The target is an anti-sigma factor antagonist from Streptacidiphilus: MPAFLRPGDRTTGSYAPRSARPVAAPAAHVCCTHFLVRTDVLDDAVVLRLSGELDRAAVPCLLHAVERALVRGRHRLVLDMEALRFCDAGGVGGLITARRAAEAVAVRMFVARPSRLLRRLLSLCRVSACFPTLP

We start from this 64-residue minibinder: SPEEELEYLKSMYASAKEQHDAFAEYVRKIDPDDEDAKEIIEDLSAYLADLEERMANAKREINQ

In silico complex, binder last:
Amino acid sequence: MPAFLRPGDRTTGSYAPRSARPVAAPAAHVCCTHFLVRTDVLDDAVVLRLSGELDRAAVPCLLHAVERALVRGRHRLVLDMEALRFCDAGGVGGLITARRAAEAVAVRMFVARPSRLLRRLLSLCRVSACFPTLP
Amino acid sequence: SPEEELEYLKSMYASAKEQHDAFAEYVRKIDPDDEDAKEIIEDLSAYLADLEERMANAKREINQ
């Protein structure tokens, strides 16, 4: 049971639904020279924008970014892969681990704009149904 | 460093080449009409060419 909330936090539930609330500048987290995660915090989601190559060596960087995203208290986590140039089976393993981490704290994880290769890799590993895609 | 960049690029090249060859063999032996796999092969070929160019650049920096 994560104890992220203090007893008094529930009394300030007047979260404005407008998306004009200032978002902290995206924090680039670079664990290796060829994989980068930029974070956008929205009203109802955290969006992780992945770029470069997602292989086994990049997985710790991915999981660190996921962990930081999951403590933000949003119900959805979106991995945006438009700028991801390559992903191998090691990278898919990292995505599976990220999904399990999100499930553990009741956050829904989605994949946005996956490449043709990534869609096929997820299908070949028989996990494509576990990664709902946003249009 | 250009030496570290070259070793990284060699690793990515090997990984991408293995995937490319696996899809190419699949199309050749299993399903020659799988147009999605053919597009993946083309995407991987373009990526491999990019890696080759980046490796050549790194090698030139090492030899300066």

The site has two parts. The target's loops present Phe86 among His34, Glu53, Asp55, Arg85 and Asp88, while a helical stretch presents Leu117 and Leu121 beside Arg116, Arg119 and Arg120. The binder lays two helices across them. Every structure and binding outcome here comes from computation, and none from measurement. Each trial starts from the best design so far, which we call the baseline.

In the first trial, if p.Asp36Glu and p.Asn57Thr are applied to the binder's second helix, predicted binding goes up. Asp36 forms a salt bridge with target Arg120, and the longer glutamate reaches Arg119 as well. That is the likelier cause, since position 57 makes no steady contact either way. Both substitutions enter the baseline.

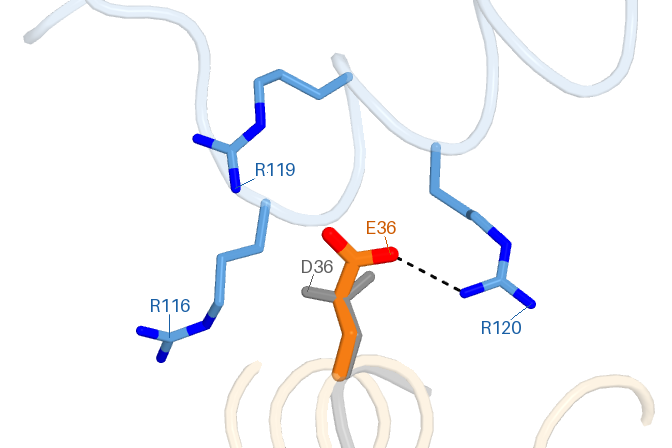
Here is p.Asp36Glu, with the old side chain gray, the new one orange, and target Arg116, Arg119 and Arg120 blue. Each close-up shows one of several predicted models, with close polar atoms joined by dashes; the text goes by what most predictions agree on, which may be fewer bonds.

Modeling suggests that, with p.Gln19Met and p.Tyr26Ser in the first helix, the binder loses affinity. Gln19 rests on target Phe86 and hydrogen-bonds to the backbone of Cys87. Methionine adds contact with target Asp88, Leu117 and Leu121 but gives up that bond, and Ser26 loses a glancing touch on Arg120. Either loss might outweigh the extra packing.

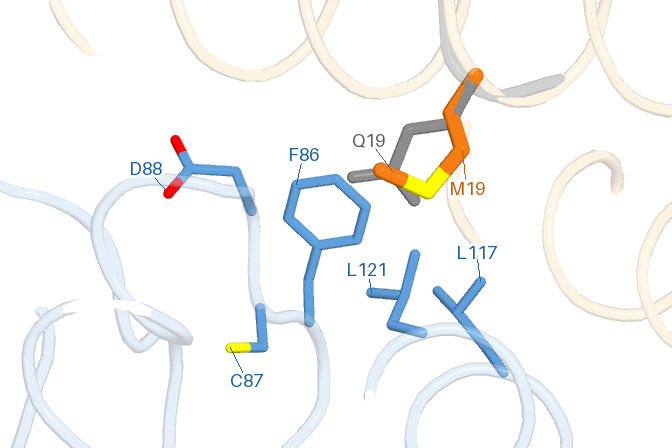
We see p.Gln19Met beside target Phe86, Cys87, Leu117 and Leu121.

Next, p.Tyr8Asn with p.Glu36Tyr: a large predicted impairment. The binder can no longer be placed reliably, so we reason from its old contacts. Asparagine may be too short to replace Tyr8 against target His34 and Glu53, and Tyr36 offers the target's arginines no negative charge.

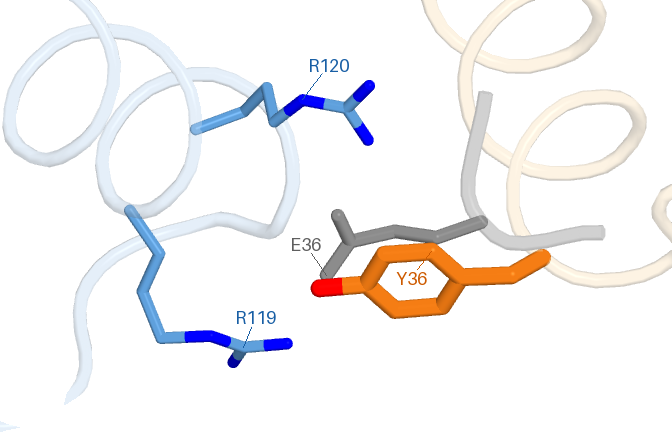
Laid onto the baseline pose, p.Glu36Tyr appears with target Arg119 and Arg120.

One substitution in each helix, p.Gln19Tyr and p.Glu39Leu, is predicted to strengthen binding. Tyr19 covers target Phe86, Asp88, Leu117 and Leu121, as methionine does, and also hydrogen-bonds to the backbone of Ala89. Leu39 stays against target Arg116 without the salt bridge, and binder Leu44 eases off Phe86. A broad ring with a polar tip plausibly suits this mixed surface, though the two substitutions cannot be separated. Both carry forward.

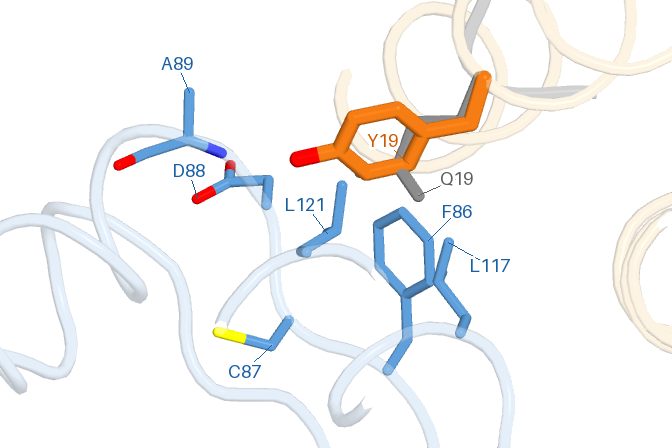
Target Phe86, Asp88, Ala89, Leu117 and Leu121 accompany p.Gln19Tyr.

If we apply p.Ala16Gln and p.Tyr19Thr, binding is expected to fall sharply, and no trustworthy complex emerges. Binder Ala16 sits against target Phe86, where glutamine may be too bulky, while threonine probably cannot span the surface that Tyr19 covers.

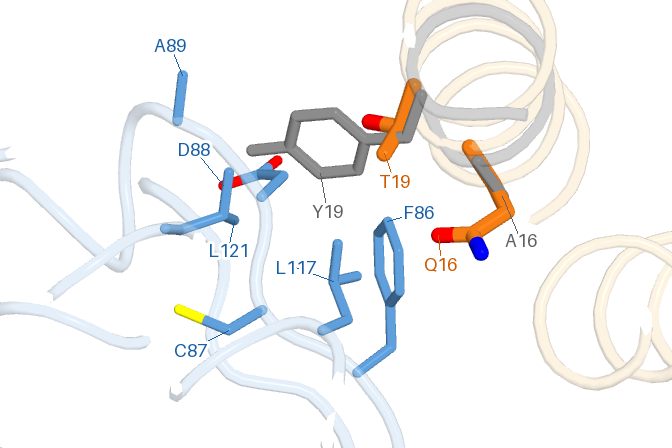
Here p.Tyr19Thr and p.Ala16Gln are overlaid on the baseline pose near target Phe86, Leu117 and Leu121.

Modeling suggests a large loss of affinity upon p.Ala37His and p.Leu39Phe. In the baseline, Ala37 grazes target Arg120 and Leu39 lies against Arg116. Two rings might crowd this edge of the second helix, but the variant's placement is too uncertain to tell.

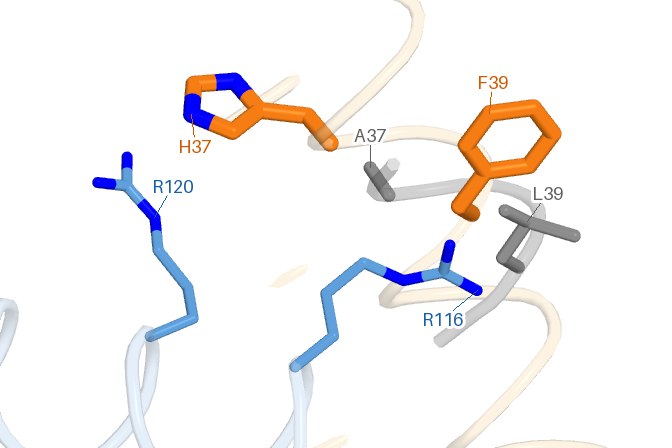
We see p.Leu39Phe and p.Ala37His with target Arg116 and Arg120.

Now p.Tyr19Asn with p.Tyr47Arg: a severe computed impairment, with no dependable binding geometry. Both binder tyrosines touch target Phe86, and Tyr47 also hydrogen-bonds to Glu53. Arginine could in principle pair with that glutamate, but removing both rings presumably strips away too much packing.

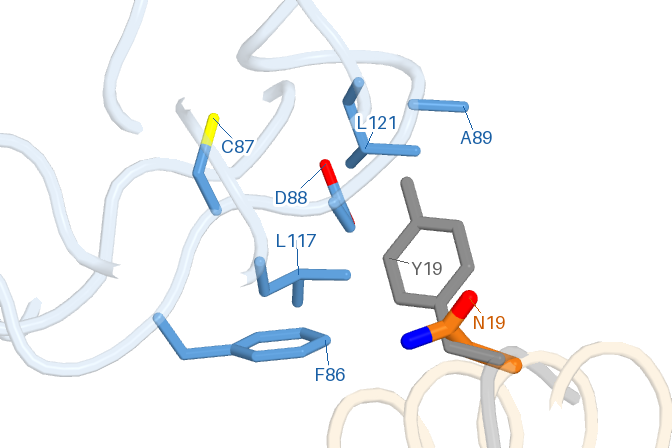
On the baseline pose, p.Tyr19Asn is shown with target Phe86, Asp88 and Ala89.

An added charge and a reversion, p.Ser15Arg and p.Glu36Asp, are predicted to weaken binding greatly. Arg15 trades serine's contact with target Phe86 for salt bridges to Asp55 and Asp88. Meanwhile, binder Asp36 lets go of target Arg120, Tyr8 loses its bond to Glu53, and Tyr19 and Phe23 leave Leu117. The new salt bridges seem to come at the expense of the wider fit.

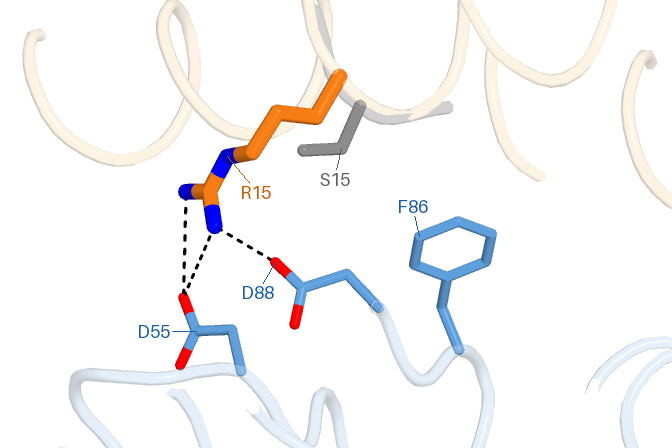
Here is p.Ser15Arg among target Asp55, Phe86 and Asp88.

If p.Glu4Arg and p.Glu5Lys go in near the binder's amino terminus, predicted binding drops steeply. Glu5's hydrogen bond to target His34 disappears, and position 4 has no steady partner before or after. Farther along, binder Ser15 leaves target Phe86, Phe23 leaves Leu117, and Tyr19 and Phe23 pick up Leu124. The charge reversals may shift how the whole helix sits.

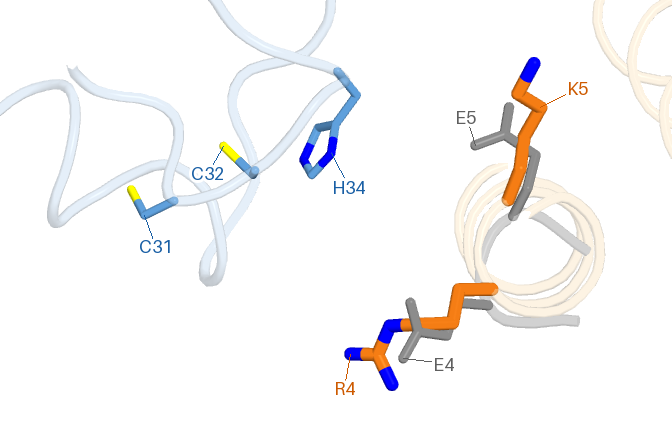
Target Cys31, Cys32 and His34 appear with p.Glu5Lys and p.Glu4Arg.

Modeling suggests that, upon p.Glu36Asn and p.Ile40Asn, the binder loses much of its affinity and has no clear place on the target. Glu36 supplies a charge partner for target Arg120, and Ile40 nestles among Arg116, Leu117 and Arg120. Asparagine, neutral and polar, is probably poor at both jobs.

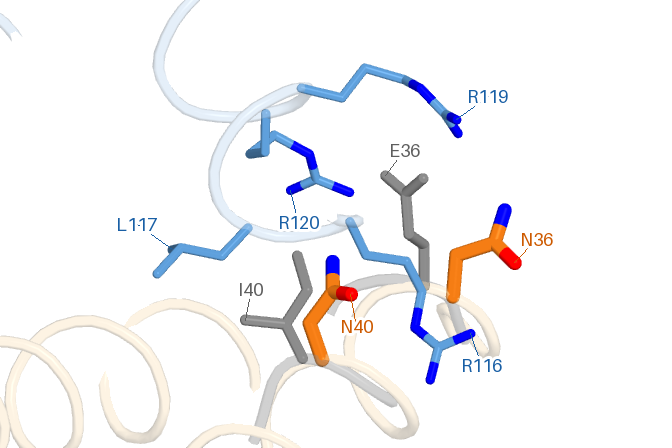
Overlaid on the baseline pose are p.Ile40Asn and p.Glu36Asn, with target Arg116, Leu117 and Arg120.

Then p.Glu5Asp with p.Leu44Met: a large predicted impairment, leaving the pose unresolved. Aspartate might fall short of target His34, and binder Leu44 only brushes Phe86 and Leu117. These contacts do not really explain so large an effect.

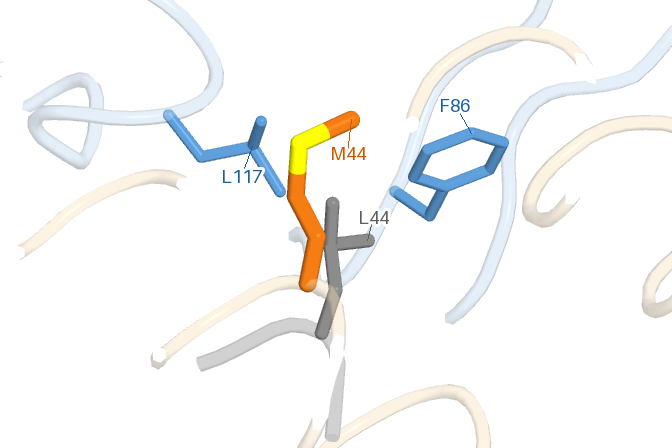
We see p.Leu44Met near target Phe86 and Leu117.

Two tyrosine replacements in the binder, p.Tyr19Arg and p.Tyr47Trp, are expected to weaken binding severely. With no reliable complex to inspect, we can only infer that a charged group at 19 suits the target's leucines poorly, or that tryptophan cannot reproduce Tyr47's bond to target Glu53.

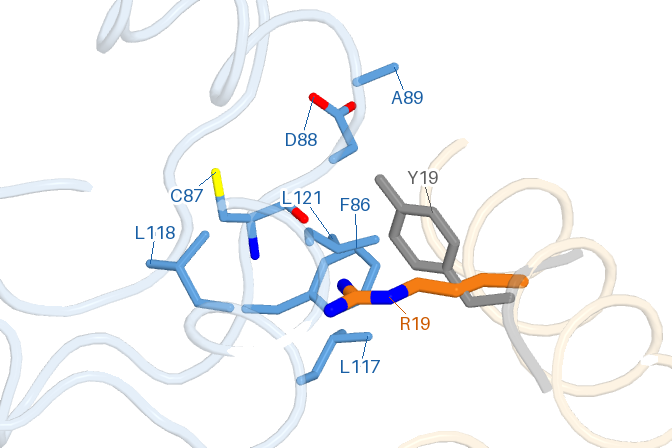
Here p.Tyr19Arg is laid onto the baseline pose beside target Phe86, Asp88, Leu117 and Leu121.

If the first helix takes p.Tyr8His, p.Glu18Ser, p.Lys29Thr and p.Ile30Val, predicted binding goes up. His8, another ring that can hydrogen-bond, keeps tyrosine's contact with target His34 and its bond to Glu53. The other three make no steady contact, so the source of the gain is unclear. All four join the baseline, in which Tyr19 keeps its packing but no longer shows the bond to target Ala89.

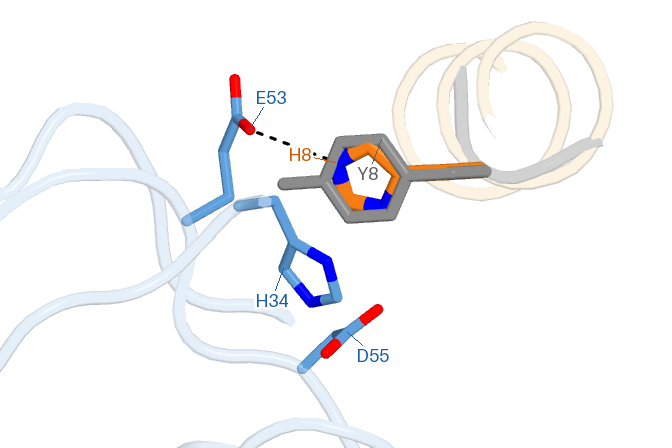
With the old binder laid onto the new pose, p.Tyr8His appears beside target His34, Glu53 and Asp55.

Modeling suggests a steep loss of affinity upon p.Tyr19Leu, p.Phe23Tyr, p.Ile40Val and p.Arg54Lys. Binder positions 19, 23 and 40 all lose target Leu117, and Lys54 lacks arginine's salt bridge to Glu53. Binder Met12 also leaves target Phe86, while Tyr47 and Asp50 leave Arg85. Individually modest changes appear, together, to loosen both parts of the site.

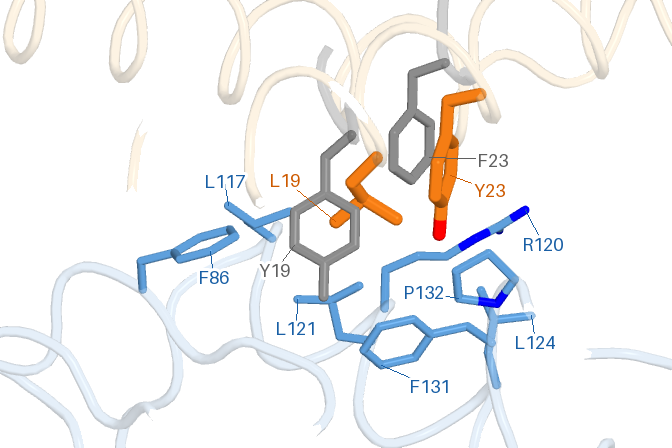
We see p.Tyr19Leu and p.Phe23Tyr with target Phe86, Leu117, Arg120, Leu121 and Leu124.

Now p.Tyr19Phe with p.Leu39Glu: a predicted impairment. Phe19 keeps the hydrophobic contacts but loses target Asp88 and reaches Leu124. Binder Phe23 moves from Leu117 to Leu124, and Ser15 leaves Phe86. Glu39 regains its salt bridge to target Arg116, yet that is not enough. The tyrosine hydroxyl may help seat the ring, although Leu39 could matter too.

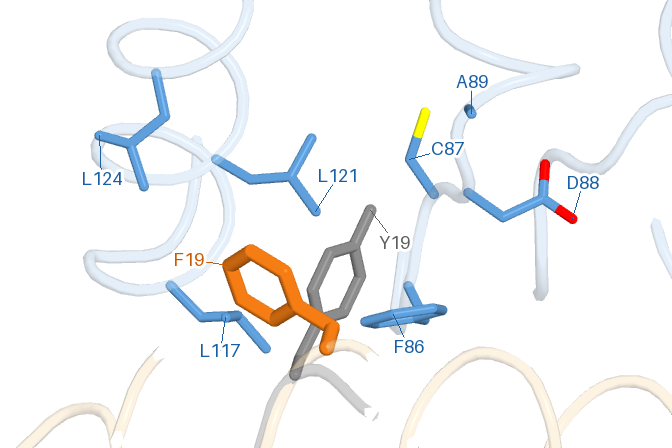
Here is p.Tyr19Phe among target Phe86, Asp88, Leu117, Leu121 and Leu124.

Two smaller residues in the first helix, p.Ala16Gly and p.Tyr19Ser, are computed to weaken binding greatly. Both now only skim target Phe86. Binder Met12 loses that ring, although Leu44 gains it, and His8 loses its bond to target Glu53. The pocket around Phe86 is probably hollowed out, and glycine may also destabilize the helix.

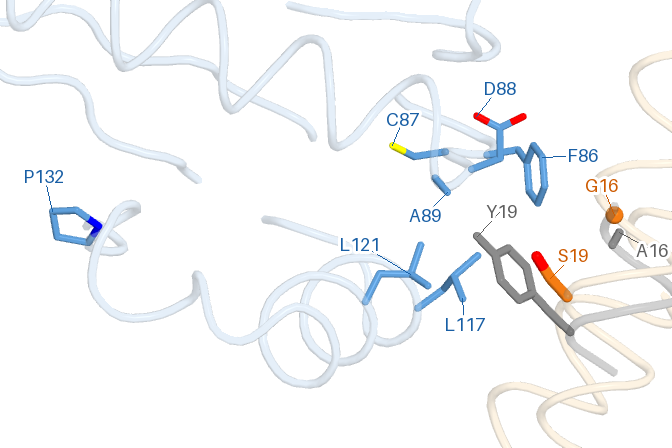
Target Phe86, Asp88, Leu117 and Leu121 are drawn with p.Tyr19Ser and p.Ala16Gly.

If we apply p.His8Glu and p.Leu39Glu, predicted binding falls sharply and the binder's position becomes uncertain. Glu39 is compatible with a defined complex in other designs, so suspicion falls on Glu8, which would put a negative charge beside target Glu53, histidine's hydrogen-bond partner.

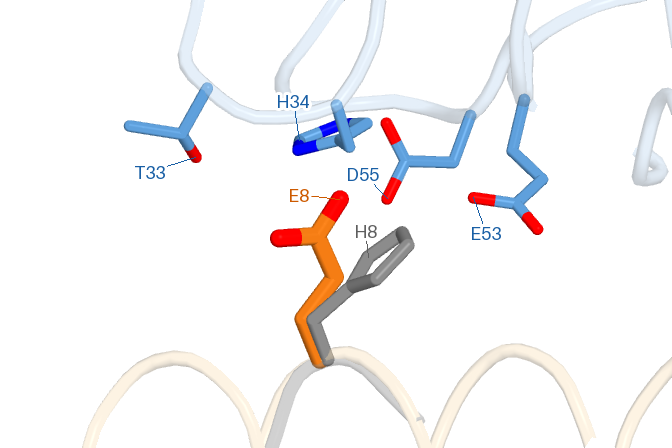
On the baseline pose, p.His8Glu appears with target His34, Glu53 and Asp55.

Modeling suggests that, upon p.Tyr26His, p.Asp34Asn, p.Glu36Ala and p.Tyr47Gln, the binder loses a great deal of affinity, with no convincing docked arrangement. Binder Tyr26 has no steady contact, but Asp34, in the loop, and Glu36 both pair with target Arg120, and Tyr47 lies against target Glu53, Arg85 and Phe86. Removing two acids and a ring probably undermines both parts of the interface.

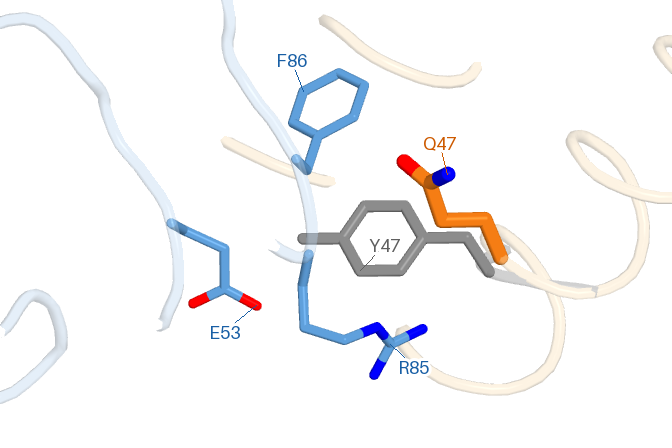
Here p.Tyr47Gln is overlaid on the baseline pose with target Glu53, Arg85 and Phe86.

Then p.Ala37Glu with p.Arg54Asp in the second helix: a large predicted impairment, without a settled pose. Asp54 would relieve the like-charge approach to target Arg85, but also turn a salt bridge with target Glu53 into likely repulsion. Glu37 might additionally be too large for alanine's place near Arg120.

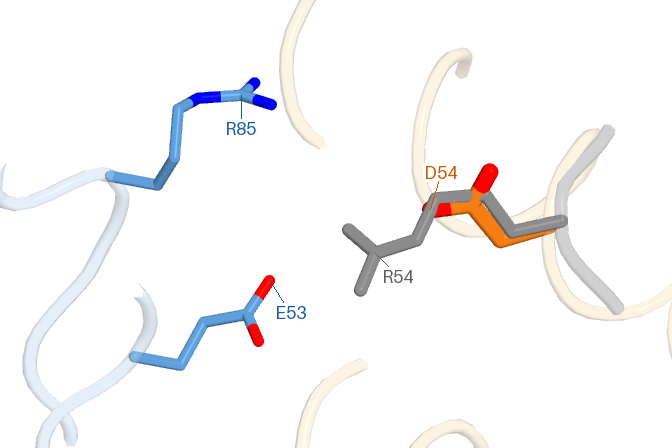
Laid onto the baseline pose, p.Arg54Asp is shown with target Glu53 and Arg85.

The best design overall is therefore the baseline from the thirteenth trial: SPEEELEHLKSMYASAKSYHDAFAEYVRTVDPDDEEAKLIIEDLSAYLADLEERMATAKREINQ

It carries p.Tyr8His, p.Glu18Ser, p.Gln19Tyr, p.Lys29Thr, p.Ile30Val, p.Asp36Glu, p.Glu39Leu and p.Asn57Thr. Its interface is modeled with confidence, and it is predicted to bind far better than the starting design.

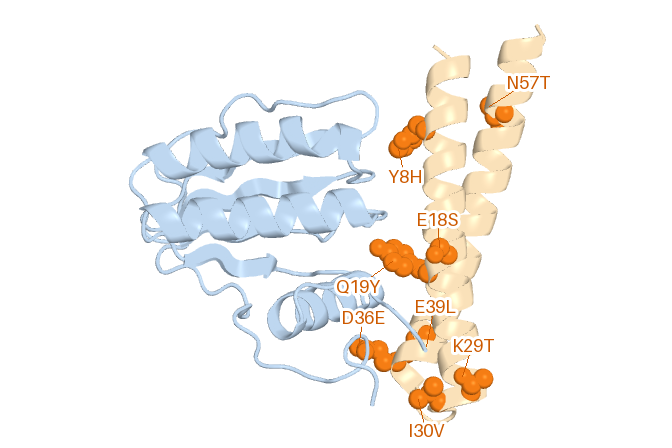
The final complex shows the target in pale blue, the binder in pale orange and the substituted side chains as orange spheres.

So what does this target want? The predictions favor enclosing its Phe86 with binder Met12, small residues at 15 and 16, and tyrosines at 19 and 47. Tyr19 also reaches the target's leucines, where Phe23 and Ile40 add hydrophobic cover for Leu117. Around that core, they favor binder acids at 34, 36 and 43 facing the helical arginines, with leucine at 39 along Arg116. On the loop side, they favor binder Asp50 opposite target Arg85, and a hydrogen-bonding ring at 8 joining Tyr47 and Arg54 around target Glu53.

Because the substitutions come in groups, each individual preference is an inference. Still, the predictions argue against replacing Tyr19 or Tyr47, adding bulk at 15, 16 or 37, making 40 smaller or polar, removing the acids that face target Arg120, and placing new acids beside target Glu53.